User: What chemical problem does this site pose for a nanobody? The target is acyl-[acyl-carrier-protein]--UDP-N-acetylglucosamine O-acyltransferase from Verrucomicrobiota.

Target sequence: MIETKVHPTAIVDPSAKIGASTEIGPFSIVGSQVTIGDKTIVQSHVVIEGEVEIGTGNFIGHGAVIGAPPQDVSFSPERKTKVEIGNHNIIREYCTIHRGTAEASATKLVIRTF

Starting nanobody: QVQLQESGGGLVQAGGSLRLSCAVSGSDIFIRENDWYRQAPGKQRELVASLGAFGSTDYADSVKGRFTITRDNAKNTVYLQMNSLKPEDTAVYYCHAVILELEGEAIEHDYWGQGTQVTVSS

Model: The site is made of loops that mix greasy and charged side chains, so a binder has to cover the former without stranding the latter. The target's Ile41, Phe59 and Ile90 offer hydrophobic surface, while Glu23 is acidic and Arg92 and Arg112 are basic. Numbering runs sequentially along each chain, with no antibody scheme. Every structure and change in binding here is computed, not measured.

User: Take the starting nanobody as the parent. After mutating Asp28 to Gly, does it attach better?

Model: No, it is predicted to attach about as before. The binder's Asp28, in CDR1, forms a salt bridge with the target's Arg92, whereas glycine makes no lasting contact. The bridge seems to add little, perhaps because water competes for both charges. The parent stays.

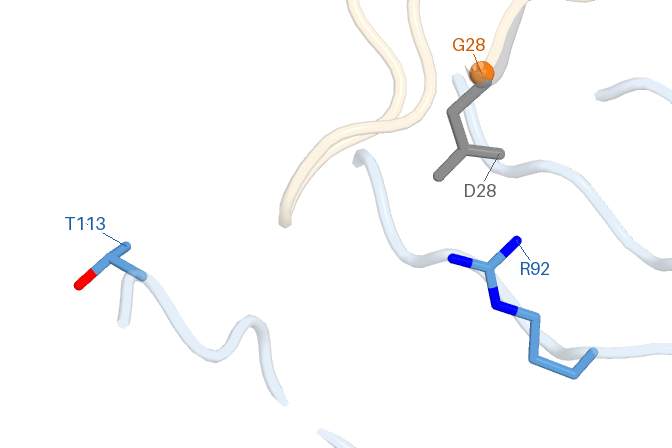
Asp28 to Gly near the target's Arg92 and Thr113, with the old side chain gray, the new one orange and target residues blue. Throughout, dashed lines are the polar contacts of just the one model drawn; the discussion ignores those that don't recur across predictions.

User: Would you expect Arg32 to Tyr to loosen its hold?

Model: Yes, the predicted hold loosens greatly. Arg32, in CDR1, pairs with the target's Glu23, hydrogen bonds to the backbone of Ser21 and Lys39, and lies against Lys39 and Ile41. The mutant has no reliable pose. Tyrosine probably cannot replace a long, positive side chain with several hydrogen bond donors.

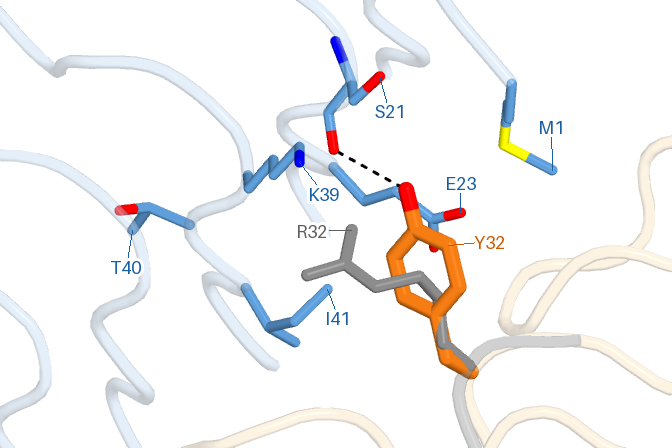
Arg32 to Tyr, with the target's Ser21, Glu23, Lys39 and Ile41.

User: Is the Phe54 to Ile mutant a better binder than the parent?

Model: No, it is predicted to be poorer. Phe54, in CDR2, rests on the target's Glu23, Gly25 and Pro26, and with isoleucine the binder's placement becomes uncertain. A flat ring may suit this glycine and proline surface better than a branched chain.

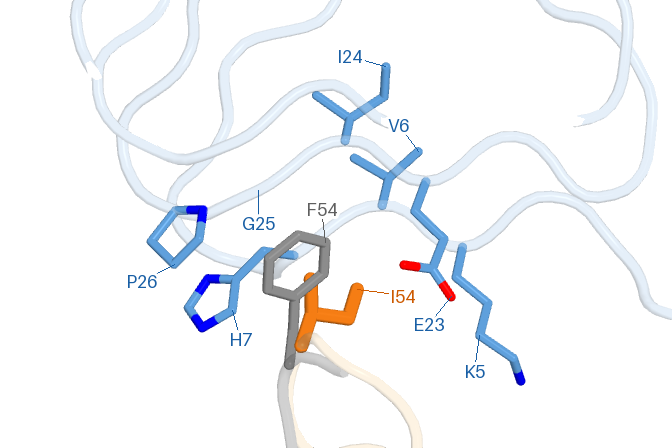
Phe54 to Ile, with the target's Glu23, Gly25 and Pro26.

User: Is Asp28 to Glu together with Arg32 to Trp bad news for binding?

Model: Yes, predicted binding suffers badly. The parent's salt bridges to the target's Arg92 and Glu23 give way to a complex that cannot be modelled with confidence. Removing the arginine is the likelier cause, given the tyrosine result, but the two mutations are not separated.

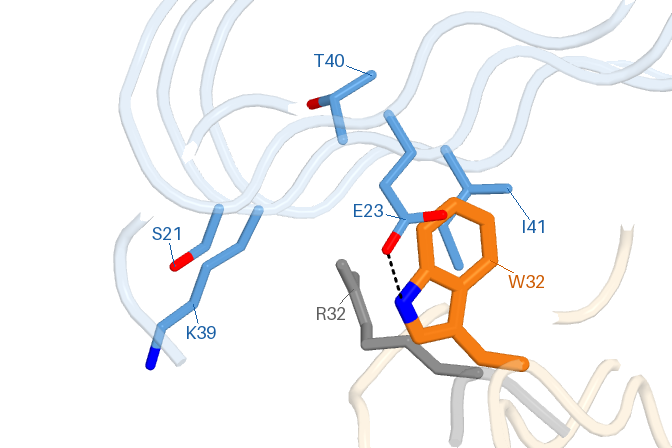
Arg32 to Trp, with the target's Ser21, Glu23, Lys39 and Ile41.

User: Can I order Phe30 to Tyr with Glu33 to Gln without worrying about losing binding?

Model: Going by the prediction, yes: binding should improve greatly. Both positions are in CDR1. Phe30 lies on the target's Ile41, Gln43 and Phe59. Tyrosine keeps Ile41 and Phe59, leaves Gln43, and both touches and hydrogen bonds to Glu23. Glu33 has no stable partner, but glutamine settles against the target's Ile2.

The binder's Arg32 also gains Ile2 and another hydrogen bond to Ser21, and its Ala53 reaches Lys5. Arg32 gives up its bond to the Lys39 backbone, and Phe54 leaves Glu23. The new hydroxyl may help, as may shedding a negative charge near an acidic spot, but neither mutation can be credited alone. This mutant becomes the parent.

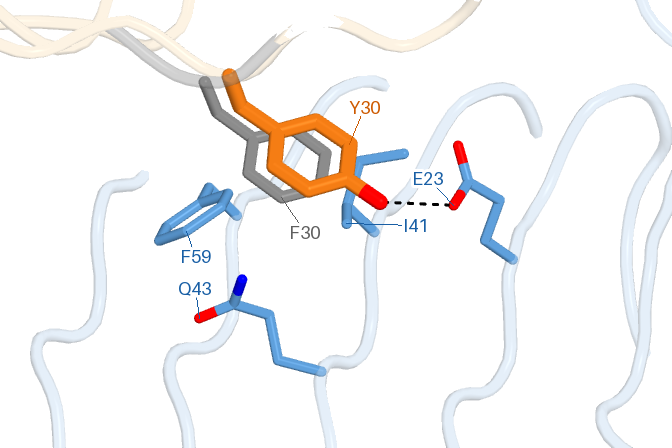
Phe30 to Tyr, with the target's Glu23, Ile41, Gln43 and Phe59.

User: Does Arg32 to Tyr plus Leu102 to Ile leave binding intact?

Model: No, it severely impairs predicted binding. Leu102, in CDR3, nestles against the target's Phe59 and Ile90 while its backbone hydrogen bonds to Arg92, and Arg32 holds Glu23 and Ser21. No dependable pose emerges for the mutant. Tyr32 is already damaging alone, so this says little about isoleucine.

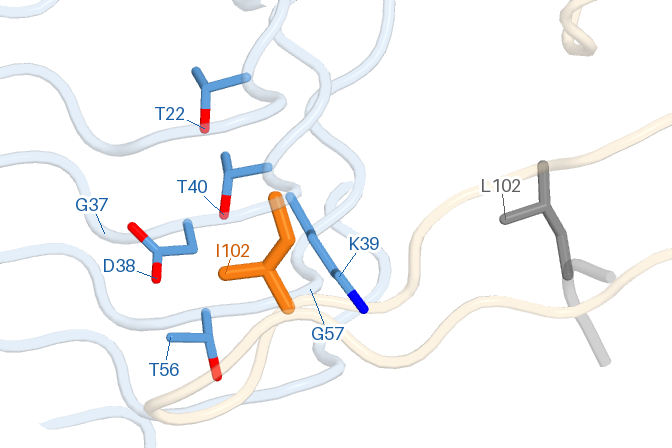
Leu102 to Ile, with the mutant laid onto the parent's pose and the target's Thr22, Asp38, Lys39 and Thr56 drawn.

User: With just Leu102 to Phe, does the binder attach better?

Model: No, it is predicted to attach far less well. Leucine's fit against the target's Phe59 and Ile90 is replaced by an uncertain pose. Both side chains are hydrophobic, so the trouble is probably the ring's size or shape.

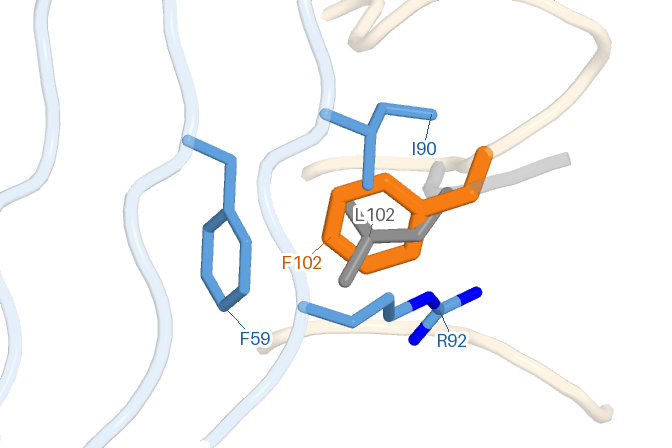
Leu102 to Phe, with the target's Phe59, Ile90 and Arg92.

User: Would Asp28 to Glu combined with Arg32 to Lys loosen the hold?

Model: Yes, the modelled hold is much looser. Glu28 preserves the salt bridge to the target's Arg92. Lys32 keeps only Ile41, losing Glu23, Ser21 and Ile2. The binder's Tyr30, Gln33 and Ala53 also lose packing against Glu23, Ile2 and Lys5, respectively. This suggests that positive charge alone cannot replace arginine's broad guanidinium group, although Glu28 may share the blame.

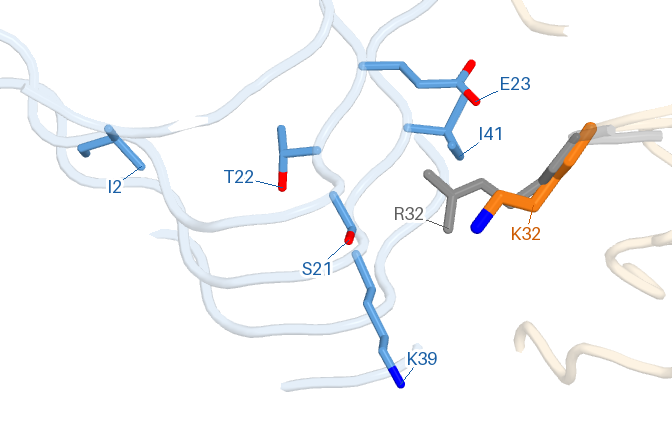
Arg32 to Lys, with the target's Ile2, Ser21, Glu23 and Ile41.

User: Is the mutant with Arg32 to Gly and Gln33 to Lys a better binder than the parent?

Model: No, it is predicted to be far poorer. In the parent both residues touch the target's Ile2, and Arg32 adds its polar network. The mutant cannot be placed reliably. Glycine has no side chain to offer Glu23, and a lysine next door apparently does not compensate.

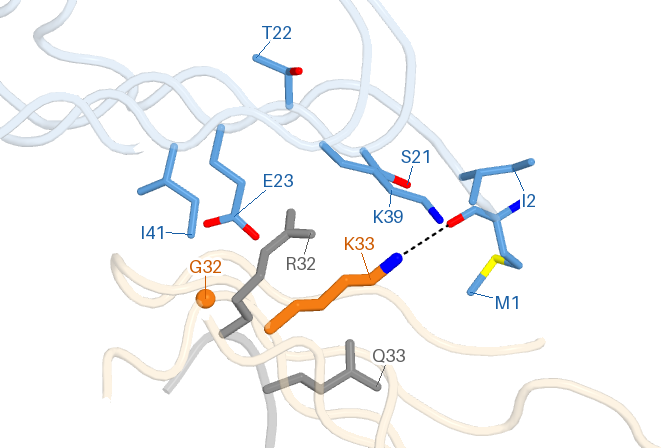
Arg32 to Gly and Gln33 to Lys, with the target's Ile2, Ser21, Glu23 and Ile41.

User: Is Phe54 to His along with Leu102 to Pro bad news?

Model: Yes, predicted binding falls steeply. In this parent Phe54 covers the target's Lys5, His7, Ile24, Gly25 and Pro26, and Leu102 sits on Phe59 and Ile90. The mutant yields no trustworthy pose. Histidine is smaller and more polar than phenylalanine, and proline constrains the backbone, so either could be responsible.

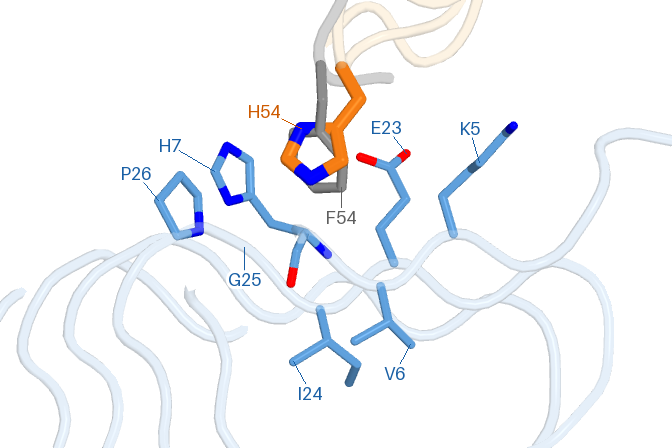
Phe54 to His, with the mutant laid onto the parent's pose beside the target's Lys5, His7, Ile24, Gly25 and Pro26.

User: Can I order Glu105 to Asn without risking binding?

Model: No, binding is predicted to drop. In this parent Glu105, in CDR3, only grazes the target's His88, Ile90, Arg112, Thr113 and Phe114, and asparagine just brushes Ile90. The binder's Ala106 gains contact with Ile90, while Arg32 loses a hydrogen bond to Ser21. Such faint contacts explain little, though a negative charge near Arg112 may be useful.

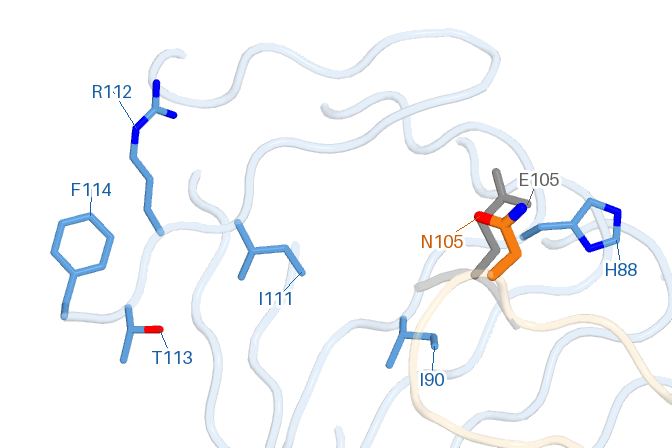
Glu105 to Asn, with the target's His88, Ile90 and Arg112.

User: Does Asp28 to Gln leave binding intact?

Model: Yes, predicted binding is essentially untouched. The salt bridge to the target's Arg92 becomes a hydrogen bond. Arg32 loses a bond to Ser21, and the Leu102 backbone loses its bond to Arg92, at no evident net cost. As with glycine, the charge at position 28 looks dispensable. The parent keeps Asp28.

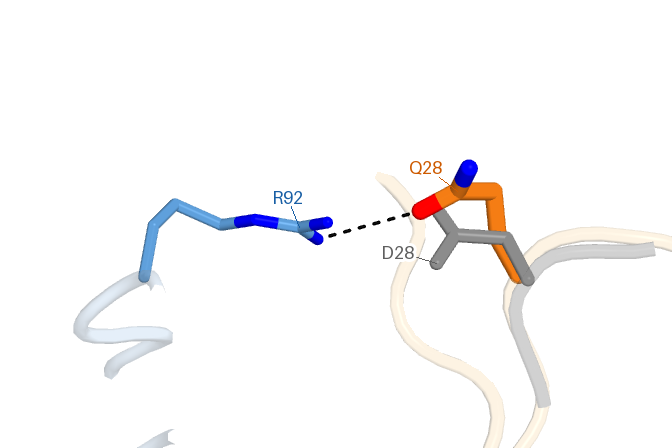
Asp28 to Gln, with the target's Arg92.

User: After Phe54 to Tyr, does the binder attach better?

Model: No, it is predicted to attach less well. Tyrosine keeps the target's His7, Gly25 and Pro26 and picks up Glu23, but loses Lys5 and Ile24. The neighbouring Ala53 comes away from Lys5 and Glu23. The hydroxyl gains no hydrogen bond to the target and may push the ring out of its preferred seat.

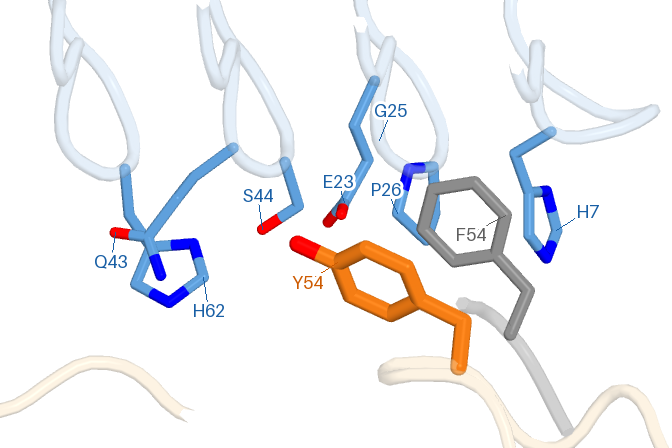
Phe54 to Tyr, with the target's His7, Glu23, Gly25 and Pro26.

User: Would you expect Tyr30 to Glu with Leu102 to Phe to loosen the hold?

Model: Yes, the predicted hold loosens sharply. Tyr30 and Leu102 both touch the target's Phe59 in the parent, and the mutant has no convincing pose. Glutamate would remove a ring and put negative charge near Glu23, but Phe102 is very harmful alone, so the cost of Glu30 is unknown.

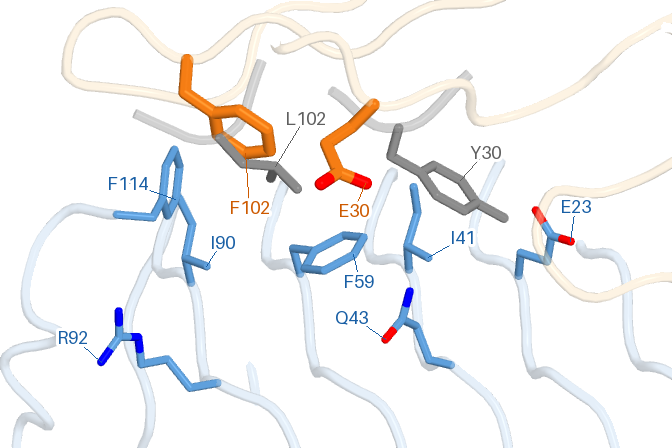
Leu102 to Phe and Tyr30 to Glu, with the target's Glu23, Ile41, Phe59 and Ile90.

User: Is the Leu100 to Met mutant a better binder than the parent?

Model: Yes, it is predicted to be the better binder. Leu100, in CDR3, touches only the target's Phe59, while methionine spans Phe59 and Ile41. Its longer, flexible chain plausibly covers more of the greasy patch. The binder's Glu105 also forms a salt bridge with Arg112. This mutant becomes the parent.

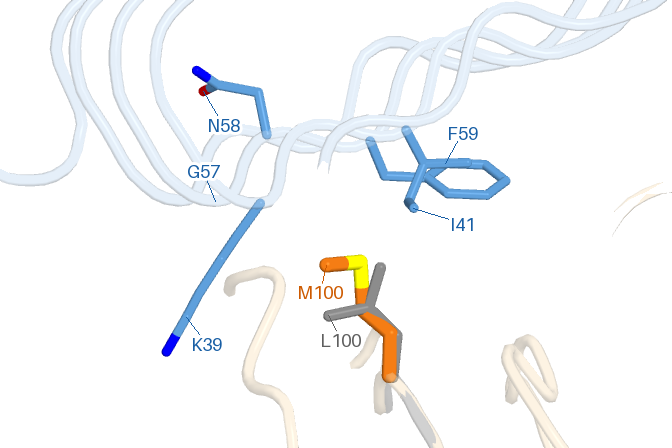
Leu100 to Met, with the target's Ile41 and Phe59.

User: Is Asp28 to Trp with Glu105 to Lys bad news for binding?

Model: Yes, modelled binding suffers heavily. Trp28 finds no steady partner, and Lys105 stays on the target's His88 but leaves Arg112, so the salt bridges to Arg92 and Arg112 both disappear. Ala53 loses its packing and Arg32 a bond to Ser21. New contacts from the binder's Ile29, Tyr30 and Leu102, to Phe59, Gln43 and Thr113 respectively, do not make up for it. Repulsion between Lys105 and Arg112 is plausible, but the tryptophan may contribute too.

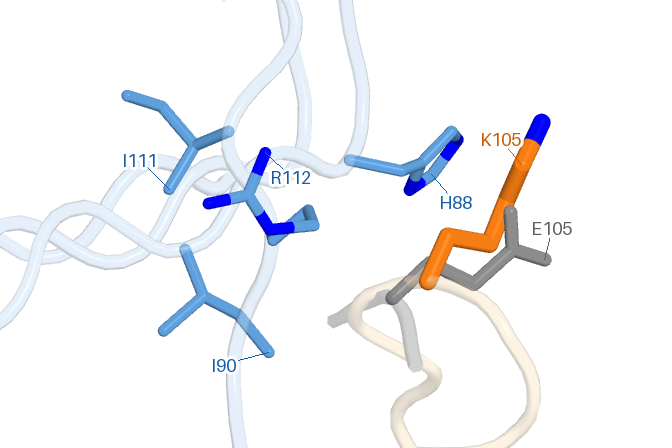
Glu105 to Lys, with the target's His88, Ile90 and Arg112.

User: Can I order Leu102 to Trp without losing binding?

Model: No, binding is expected to drop steeply. Tryptophan still touches the target's Phe59 and Ile90, but the backbone bond to Arg92 is gone. So are the Asp28 salt bridge, a bond from Arg32 to Ser21, and Ala53's contact with Lys5. Together with the phenylalanine result, this suggests that a bulky ring here disturbs how the whole binder sits.

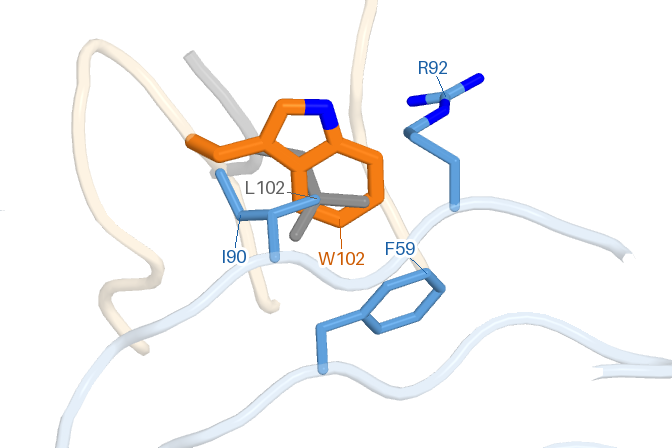
Leu102 to Trp, with the target's Phe59, Ile90 and Arg92.

User: Which design comes out on top, and what does this target want?

Model: The best design carries Phe30 to Tyr, Glu33 to Gln and Leu100 to Met. It is predicted to bind far better than the starting nanobody, and its modelled interface is confident.

Final sequence: QVQLQESGGGLVQAGGSLRLSCAVSGSDIYIRQNDWYRQAPGKQRELVASLGAFGSTDYADSVKGRFTITRDNAKNTVYLQMNSLKPEDTAVYYCHAVIMELEGEAIEHDYWGQGTQVTVSS

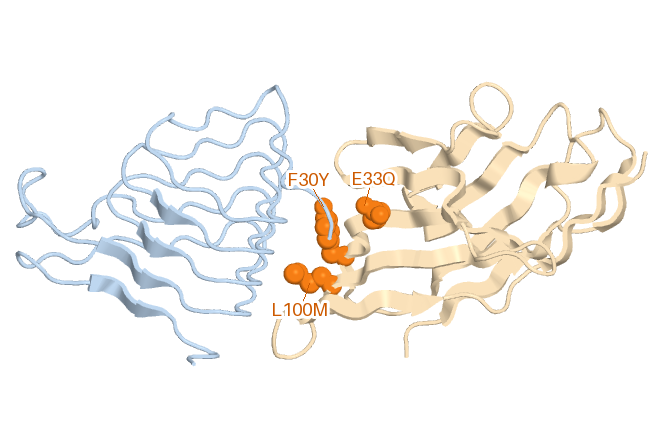
The whole final complex, with the target pale blue, the binder pale orange and the side chains that differ from the start as orange spheres.

In CDR1, the predictions favor arginine at 32, where it links the target's Glu23 and Ser21 while lying against Ile2 and Ile41. They favor Tyr30 and Gln33 as a pair, with the tyrosine bonding to Glu23 and the glutamine resting on Ile2. Position 28 tolerates glycine or glutamine despite its salt bridge.

In CDR2, they favor a plain phenylalanine ring at 54 over the target's Gly25 and Pro26. In CDR3, they favor flexible methionine at 100 across Ile41 and Phe59, leucine at 102 against Phe59 and Ile90, and glutamate at 105 near Arg112, beside the backbone bonds from Ala106 to His88.

They argue against replacing Arg32, probably even with lysine, against isoleucine or tyrosine at 54, against aromatic bulk at 102, and against giving up the acid at 105.